# Fitting a nanobody to a helix and a strand edge

An exposed helix that mixes greasy side chains with acidic ones poses a chemical problem: a binder must cover the hydrocarbon without stranding the carboxylates, which need water or a polar partner. The site studied here, on a plasmid maintenance system killer protein from the Terrabacteria group, also included a nearby strand with backbone groups available for hydrogen bonding.

Target sequence: MAFERQAYKRLDILEAAPNKEALMQLPSNRFEALSGDRKGQYSIRINNKWRICFNWPDDSPTPFNIEIVDYH

Starting nanobody: QVQLVESGGGVVQAGGSLRLSCAASGSGSLIETMAWYRQAPGNVRRLVAAIKYSGDSTNYEDSVRGRFTISRDNAENTVSLQMNSLKPEDTAIYYCNVRFLNLVSLRVEESWGQGTQVTVSS

This is the structural model for those sequences.
Amino acid sequence: MAFERQAYKRLDILEAAPNKEALMQLPSNRFEALSGDRKGQYSIRINNKWRICFNWPDDSPTPFNIEIVDYH
Amino acid sequence: QVQLVESGGGVVQAGGSLRLSCAASGSGSLIETMAWYRQAPGNVRRLVAAIKYSGDSTNYEDSVRGRFTISRDNAENTVSLQMNSLKPEDTAIYYCNVRFLNLVSLRVEESWGQGTQVTVSS
């Protein structure tokens, strides 16, 4: 149940954000721009193991391709 | 893999009230956002109201603000729309919508109900 509550909280934060910059302003997000195979994607933290990954190009009003990934 | 069943539609006089309900079923999913959309004849489907898991974050179409109230029961995965002071322009098919995390695919997905008719007569 801890994972479910943490996931809901972070998904709510992602969907409420008006832009990427709002995500960067909340330290608990641990916002990252990704590189390599995920260049153009970003992530925010759920917990020590899991992050939410998504695309959010400047011309999109909302993020898309939202998925949970294992963070290393 | 989330199945939605709407209920509560019908015919009502202007000024009356209706309560729509939508039950979401299916294991292996975390339902983050539940919403109601509506579509009047000849128009596109438009958002009426949305509510997030926490219940603190609600969003309403301007024309329904103050008249409609969205709520959810997280234990039963049910969303409701209390519609008061109904007007003929509220006549539409109302659709339940959910955005959810699929715990198998680990992706955020969307599901729609079949729709329930609301008709407001003058």
């Amino acid at each position: 149940m801890a994972f479910e509550r943490q996931a809901y909280k972070r998904l709510d934060i992602l969907e409420a954000a008006p832009n990427k910059e709002a995500l960067m302003q909340l330290p608990s997000n641990r916002f990252e721009a990704l590189s390599g195979d995920r260049k153009g994607q970003y992530s925010i933290r759920i917990n020590n193991k899991w992050r939410i990954c998504f695309n959010w190009p400047d011309d999109s009003p909302t993020p898309f391709n939202i998925e949970i990934v294992d963070y290393h | 893999q989330v199945q939605l069943v709407e209920s509560g539609g019908g015919v009502v006089q202007a000024g009356g009230s209706l309560r729509l309900s939508c039950a979401a079923s299916g294991s292996g999913s975390l339902i983050e956002t539940m919403a109601w959309y509506r579509q009047a004849p000849g128009n596109v489907r438009r958002l009426v109201a949305a509510i997030k898991y926490s219940g603190d974050s609600t969003n309403y179409e301007d024309s329904v603000r103050g008249r409609f109230t969205i709520s959810r029961d997280n234990a039963e995965n049910t969303v409701s729309l209390q519609m008061n002071s109904l007007k003929p322009e509220d006549t539409a098919i109302y659709y339940c919508n959910v955005r959810f995390l699929n715990l198998v695919s680990l992706r955020v997905e969307e599901s729609w109900g079949q729709g329930t008719q609301v008709t407001v007569s003058s």

All structures and outcomes below came from computer prediction, and none was measured. Residues are numbered sequentially along each chain, not by an antibody scheme.

In the starting model, the nanobody's CDR1 and CDR2 loops lay against the target's helical face, which included Glu4, Tyr8, Leu11, Asp12 and Glu15. CDR3 reached Glu15 and also ran alongside target Ile66, Glu67 and Ile68. Each round applied a few swaps to the template, meaning the best design up to that point, and compared the result with it.

## Round 1: L30I + I31A

This pair of CDR1 swaps ranked worse than the starting template. Binder Leu30 had rested against target Glu4 and Tyr8, while Ile31 made a backbone hydrogen bond to Tyr8. Isoleucine branches closer to the backbone than leucine, and alanine removes bulk, so either could have disturbed the loop. The variant had no reliable placement on the target, leaving its new contacts unknown.

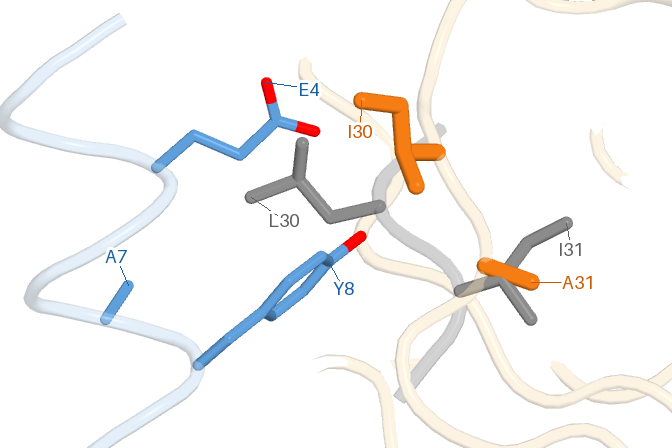
L30I + I31A near target Glu4, Ala7 and Tyr8, with old side chains in gray, new ones in orange and target residues in blue. The close-ups each come from a single predicted structure, whose polar contacts are dashed; a bond that most other predictions lack is treated as absent in the text.

## Round 2: K52I + S54N + L106N

The predicted effect was negative. In CDR2, Lys52 had hydrogen-bonded to the backbone of target Glu15, and Ser54 only grazed Asp12. In CDR3, Leu106 paired its backbone with target Ile68 and lay against that residue. Asparagine is a poor match for such a greasy neighbor, but with no dependable model of the complex, the loss could not be pinned on one swap.

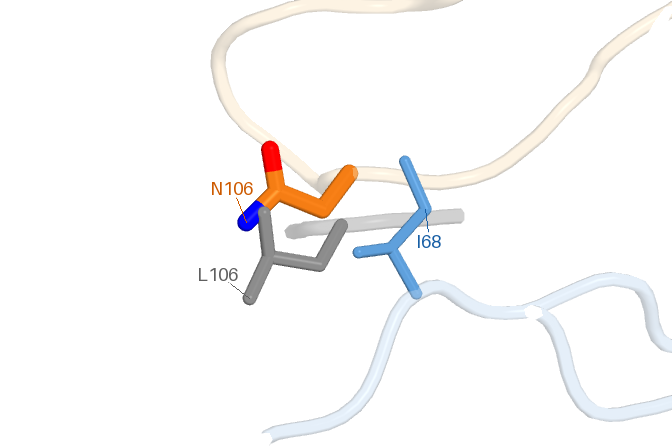
L106N beside target Ile68.

## Round 3: L101V + V108W

These CDR3 swaps were predicted to be deleterious. Binder Leu101 had touched target Ile68, and Val108 met Ile66 through both packing and a backbone hydrogen bond. Valine may have been too short at 101, or tryptophan too bulky at 108. The variant's position was too uncertain to tell.

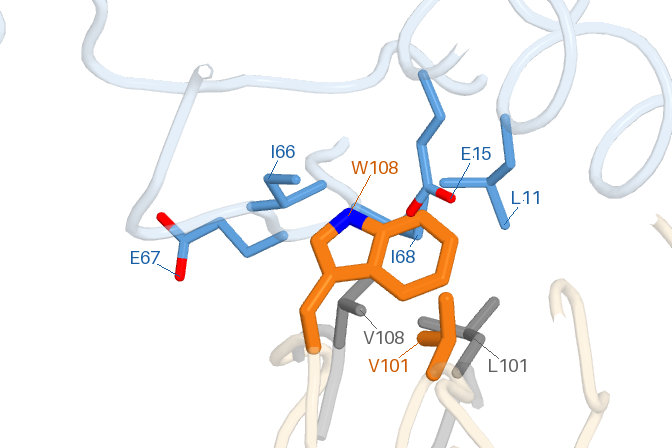
V108W + L101V laid onto the earlier design's pose, with target Leu11, Glu15, Ile66, Glu67 and Ile68.

## Round 4: T33S + V108T

The variant ranked below the template and could not be placed reliably. Serine kept the hydroxyl of binder Thr33, which had hydrogen-bonded to target Glu15, but lacked its methyl group. Threonine kept the shape of Val108 but brought a hydroxyl to a nonpolar contact with target Ile66. Even conservative swaps could evidently carry a cost in combination.

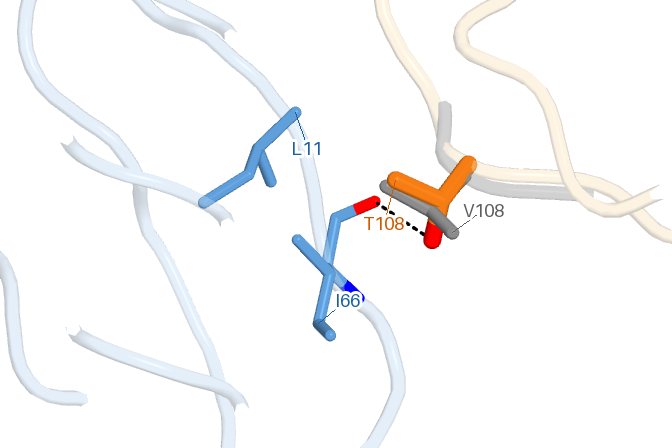
V108T near target Leu11 and Ile66.

## Round 5: I31A + R107Y

This combination was predicted to be deleterious. Binder Arg107, in CDR3, had lain along target Glu67 and formed a salt bridge with it, which uncharged tyrosine cannot do. That offered a plausible explanation, although the complex was poorly defined and the CDR1 swap I31A had already appeared in a lower-ranked design.

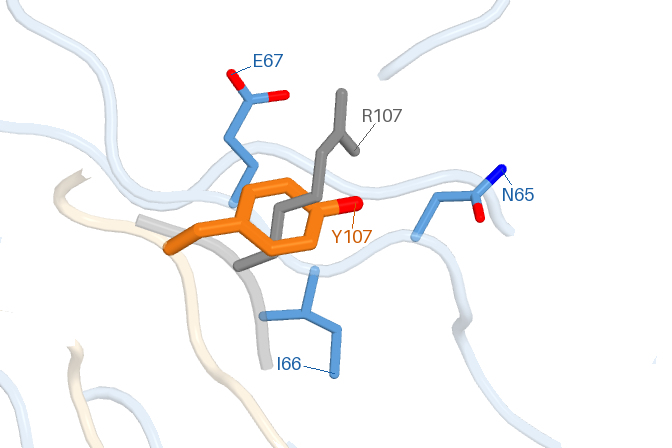
R107Y with target Asn65, Ile66 and Glu67.

## Round 6: R107Y + V108S

Changing these neighbors had a negative predicted effect, with no trustworthy binding geometry. The binder gave up both its positive charge opposite target Glu67 and its branched hydrocarbon against Ile66. Serine can still make backbone hydrogen bonds, but strand pairing may also have depended on the side chains supporting it.

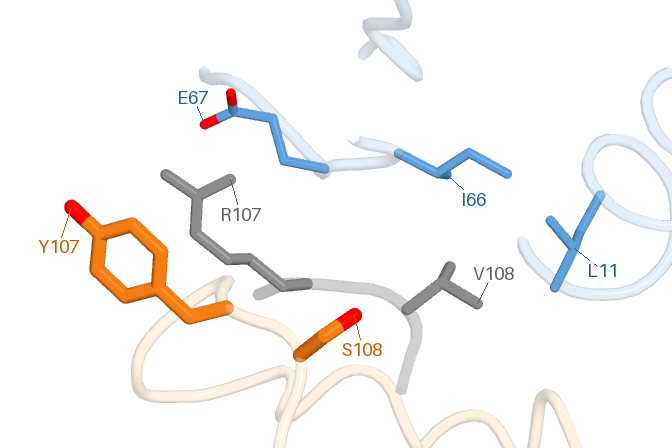
R107Y + V108S near target Leu11, Ile66 and Glu67.

## Round 7: Y53F + S54D

The CDR2 pair ranked worse. Binder Tyr53 had leaned against target Tyr8, and phenylalanine kept the ring while dropping the hydroxyl. Aspartate at 54 added negative charge where serine had brushed target Asp12. Repulsion was a reasonable suspect, though the prediction was too unsettled to show it.

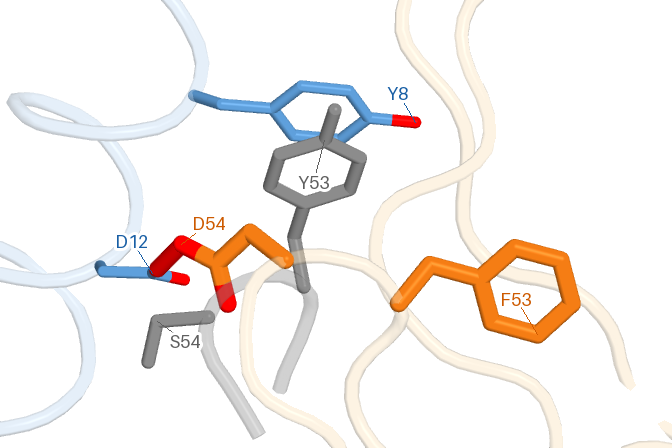
S54D + Y53F beside target Tyr8 and Asp12.

## Round 8: K52S + L103F

The predicted effect of these swaps was negative. Serine was probably too short to reproduce the hydrogen bond from binder Lys52 to the backbone of target Glu15. Leu103, in CDR3, had made only glancing contact with target Phe3, and phenylalanine added bulk there. No credible arrangement emerged to separate the two effects.

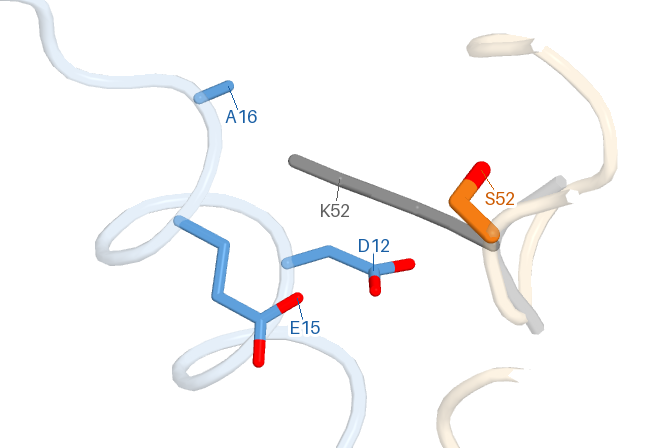
K52S near target Asp12, Glu15 and Ala16.

## Round 9: L30F + R107G

This design ranked worse than the template. Phenylalanine introduced a ring where binder Leu30 had met target Glu4 and Tyr8, while glycine removed the side chain bridging to Glu67 and made CDR3 more flexible. With the placement uncertain and Arg107 gone, the round said little about aromatic residues at 30.

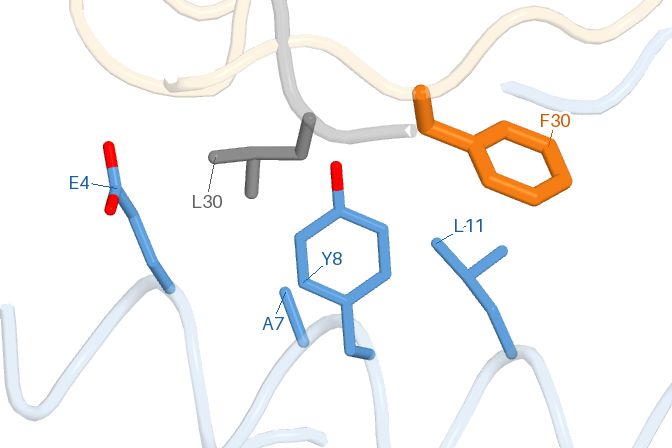
L30F among target Glu4, Ala7, Tyr8 and Leu11.

## Round 10: E32I + L101Q

Together these were predicted to be deleterious. Binder Glu32, in CDR1, had touched target Leu11 and Asp12, with its negative charge close to both Asp12 and Glu15. Isoleucine removed that charge, but glutamine made the binder's contact with target Ile68 more polar. The second change might have masked any relief from the first, though no firm model was available to check.

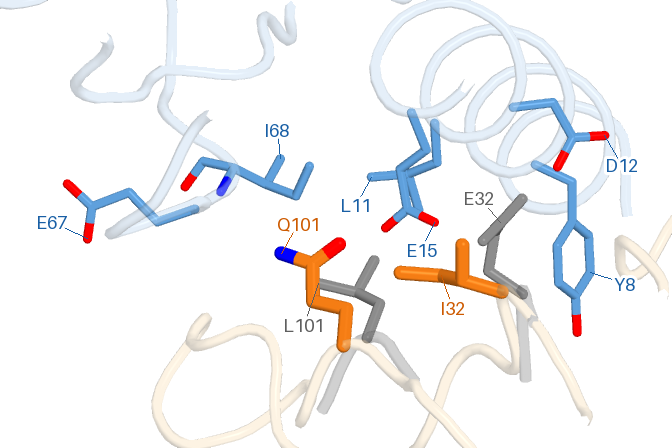
E32I + L101Q laid onto the earlier design's pose, with target Tyr8, Leu11, Asp12, Glu15, Glu67 and Ile68.

## Round 11: L30I + N102D

The pair was predicted to be neutral, and the template stayed unchanged. Like leucine, binder Ile30 lay against target Glu4 and Tyr8, and it added backbone hydrogen bonding to both. Position 102, in CDR3, had no consistent target contact before or after.

The nanobody shifted, giving Lys52 a salt bridge to target Asp12 and Leu101 packing and a backbone hydrogen bond with Tyr8. Binder Ile31 lost its bond to Tyr8, and Glu32 moved away from target Leu11 and Glu15. The gains and losses apparently balanced.

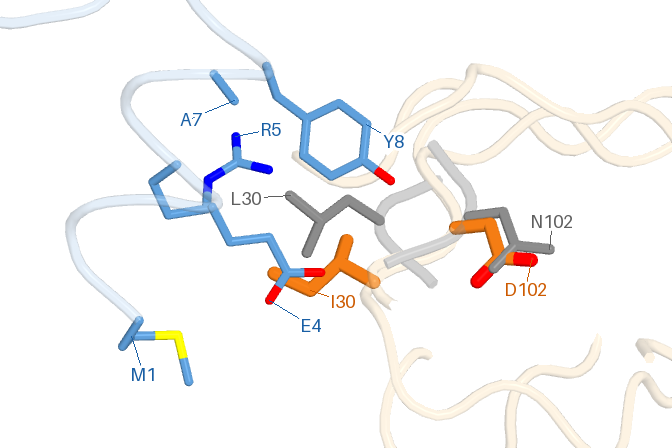
L30I + N102D with target Met1, Glu4, Arg5, Ala7 and Tyr8.

## Round 12: L30I + E32K

The predicted effect was negative. Reversing the charge of binder Glu32 might have been expected to suit target Asp12 and Glu15, and isoleucine at 30 had been tolerated in round 11. Yet the variant found no convincing position, and the earlier contacts did not explain why.

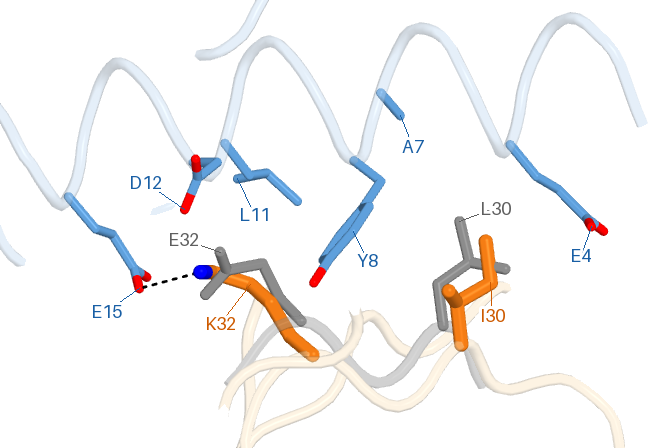
E32K + L30I near target Glu4, Ala7, Tyr8, Leu11, Asp12 and Glu15.

## Round 13: L30H + R107Y + V108L

This triple swap ranked worse, with the complex again ill-defined. Histidine made the binder's contact with target Glu4 and Tyr8 more polar, tyrosine removed the charge facing Glu67, and leucine reshaped the side chain against Ile66. Every design that altered binder Arg107 or Val108 had ranked lower, although always with other swaps present.

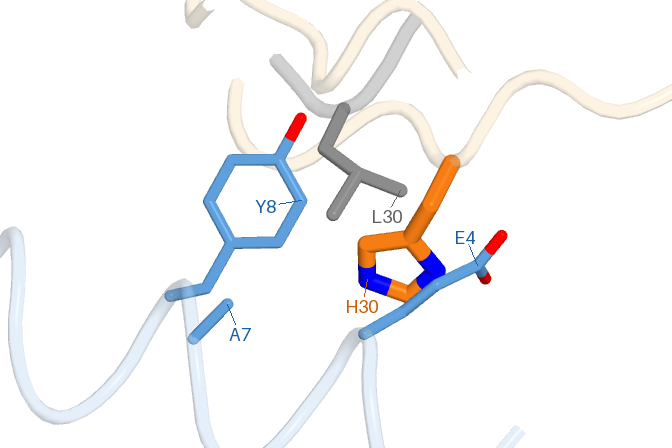
L30H beside target Glu4, Ala7 and Tyr8.

## Round 14: L30Y + Y53R + D56S

This set ranked far better and became the new template. Where binder Leu30 had touched target Glu4 and Tyr8, Tyr30 lay across Tyr8, Leu11 and Asp12, hydrogen-bonding to both the side chain and the backbone of Asp12. Arg53 traded the old ring contact with Tyr8 for a salt bridge to Asp12. Position 56, in CDR2, lost a negative charge but had no lasting target contact in either form.

The nanobody also moved. Its Leu101 settled against target Tyr8 and Leu11, Ile31 lost its bond to Tyr8, and Glu32 drew away from Leu11 and the like charge of Asp12. The gain plausibly came from giving Asp12 polar partners while covering the hydrocarbon beside it, but no single swap could be credited.

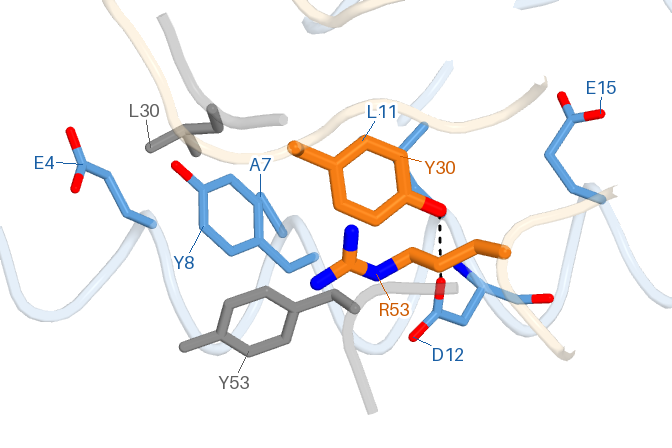
L30Y + Y53R with target Glu4, Ala7, Tyr8, Leu11, Asp12 and Glu15.

## Round 15: E32L + K52N

These swaps were predicted to be beneficial and were carried forward. Binder Leu32 kept the contact that Glu32 had made with target Glu15, without the like charge. Asn52 gave up lysine's hydrogen bond to the Glu15 backbone and only skimmed Ala16, so that bond was dispensable in this setting.

Binder Thr33 regained a hydrogen bond and Arg99 a salt bridge to Glu15, both present in the starting model. Leu103 reached target Tyr8, while Tyr30 lost touch with Leu11. Removing the neighboring acid may have let Glu15 engage its partners. Position 32 had also been changed in rounds 10 and 12, but with different side chains, companion swaps and template.

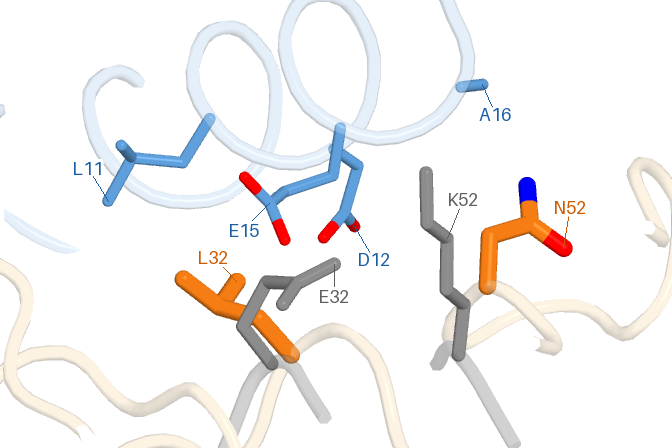
E32L + K52N near target Leu11, Asp12, Glu15 and Ala16.

## Round 16: R53V + L103M

The variant ranked about level with the template and was not adopted. By this stage binder Arg53 merely rested against target Asp12, and valine did likewise, suggesting that the charge was not essential here. Met103 kept leucine's contact with target Tyr8 and extended to Glu4, while binder Leu32 picked up Leu11. The extra packing brought no clear predicted gain.

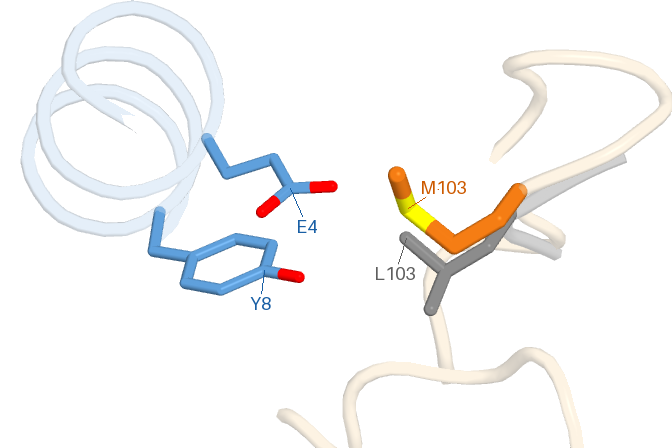
L103M beside target Glu4 and Tyr8.

## Round 17: S29V + L103R

The predicted effect was positive, and this design became the template. Binder Leu103 had simply lain against target Tyr8, whereas Arg103 hydrogen-bonded to it and formed a salt bridge with Glu4. Methionine had reached the same residues but lacked arginine's charge and hydrogen-bond donors. Position 29, in CDR1, made no sustained target contact as serine or valine, so Arg103 was the likelier source of the gain, though it was not tested alone.

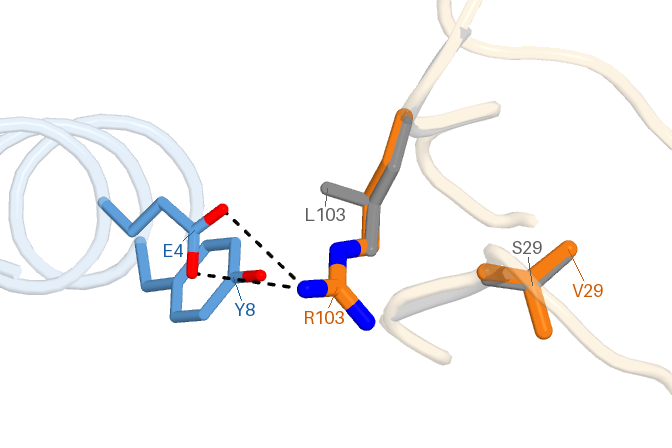
L103R + S29V with target Glu4 and Tyr8.

## The resulting design

The best design overall came from round 17 and carried S29V + L30Y + E32L + K52N + Y53R + D56S + L103R. It ranked far better than the start, and its interface was predicted with confidence.

Final nanobody: QVQLVESGGGVVQAGGSLRLSCAASGSGVYILTMAWYRQAPGNVRRLVAAINRSGSSTNYEDSVRGRFTISRDNAENTVSLQMNSLKPEDTAIYYCNVRFLNRVSLRVEESWGQGTQVTVSS

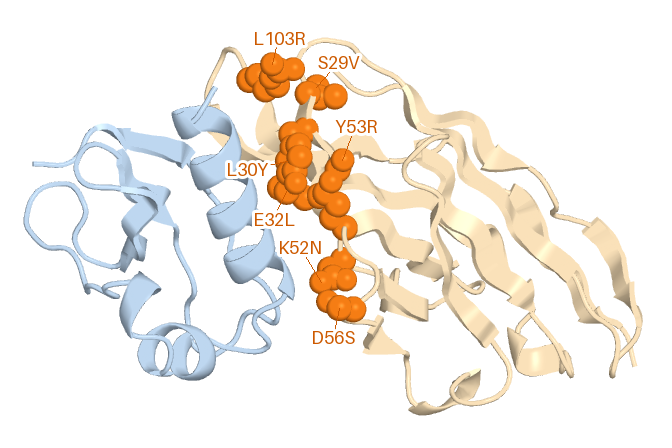
The whole final complex, with the target in pale blue, the binder in pale orange and side chains that differ from the start as orange spheres.

## What this target wants from a binder

Along the helix, the predictions favored polar partners for the target's acids. Binder Arg103 served Glu4, Tyr30 served Asp12, and Thr33 and Arg99 served Glu15, with Arg99 also bonding to the backbone of target Pro63. Nonpolar surface completed the fit: binder Tyr30 lay against Tyr8, Leu32 against Glu15, and Leu101 spanned Tyr8, Leu11 and Ile68. Position 53 touched Asp12 but seemed less demanding.

At the strand, the predictions favored keeping the original CDR3 segment. Hydrophobic Leu106 and Val108 paired their backbones with target Ile68 and Ile66, and Arg107 between them bridged to Glu67.

Designs ranked worse when they shortened Leu101 or made it polar, altered binder residues 106 to 108, or put aspartate at 54 near target Asp12, although none of these swaps was tested alone. Positive charge was no general remedy for the acidic face, as the Lys32 variant showed. The models favored an uncharged side chain at 32, and arginines where they could reach a specific carboxylate.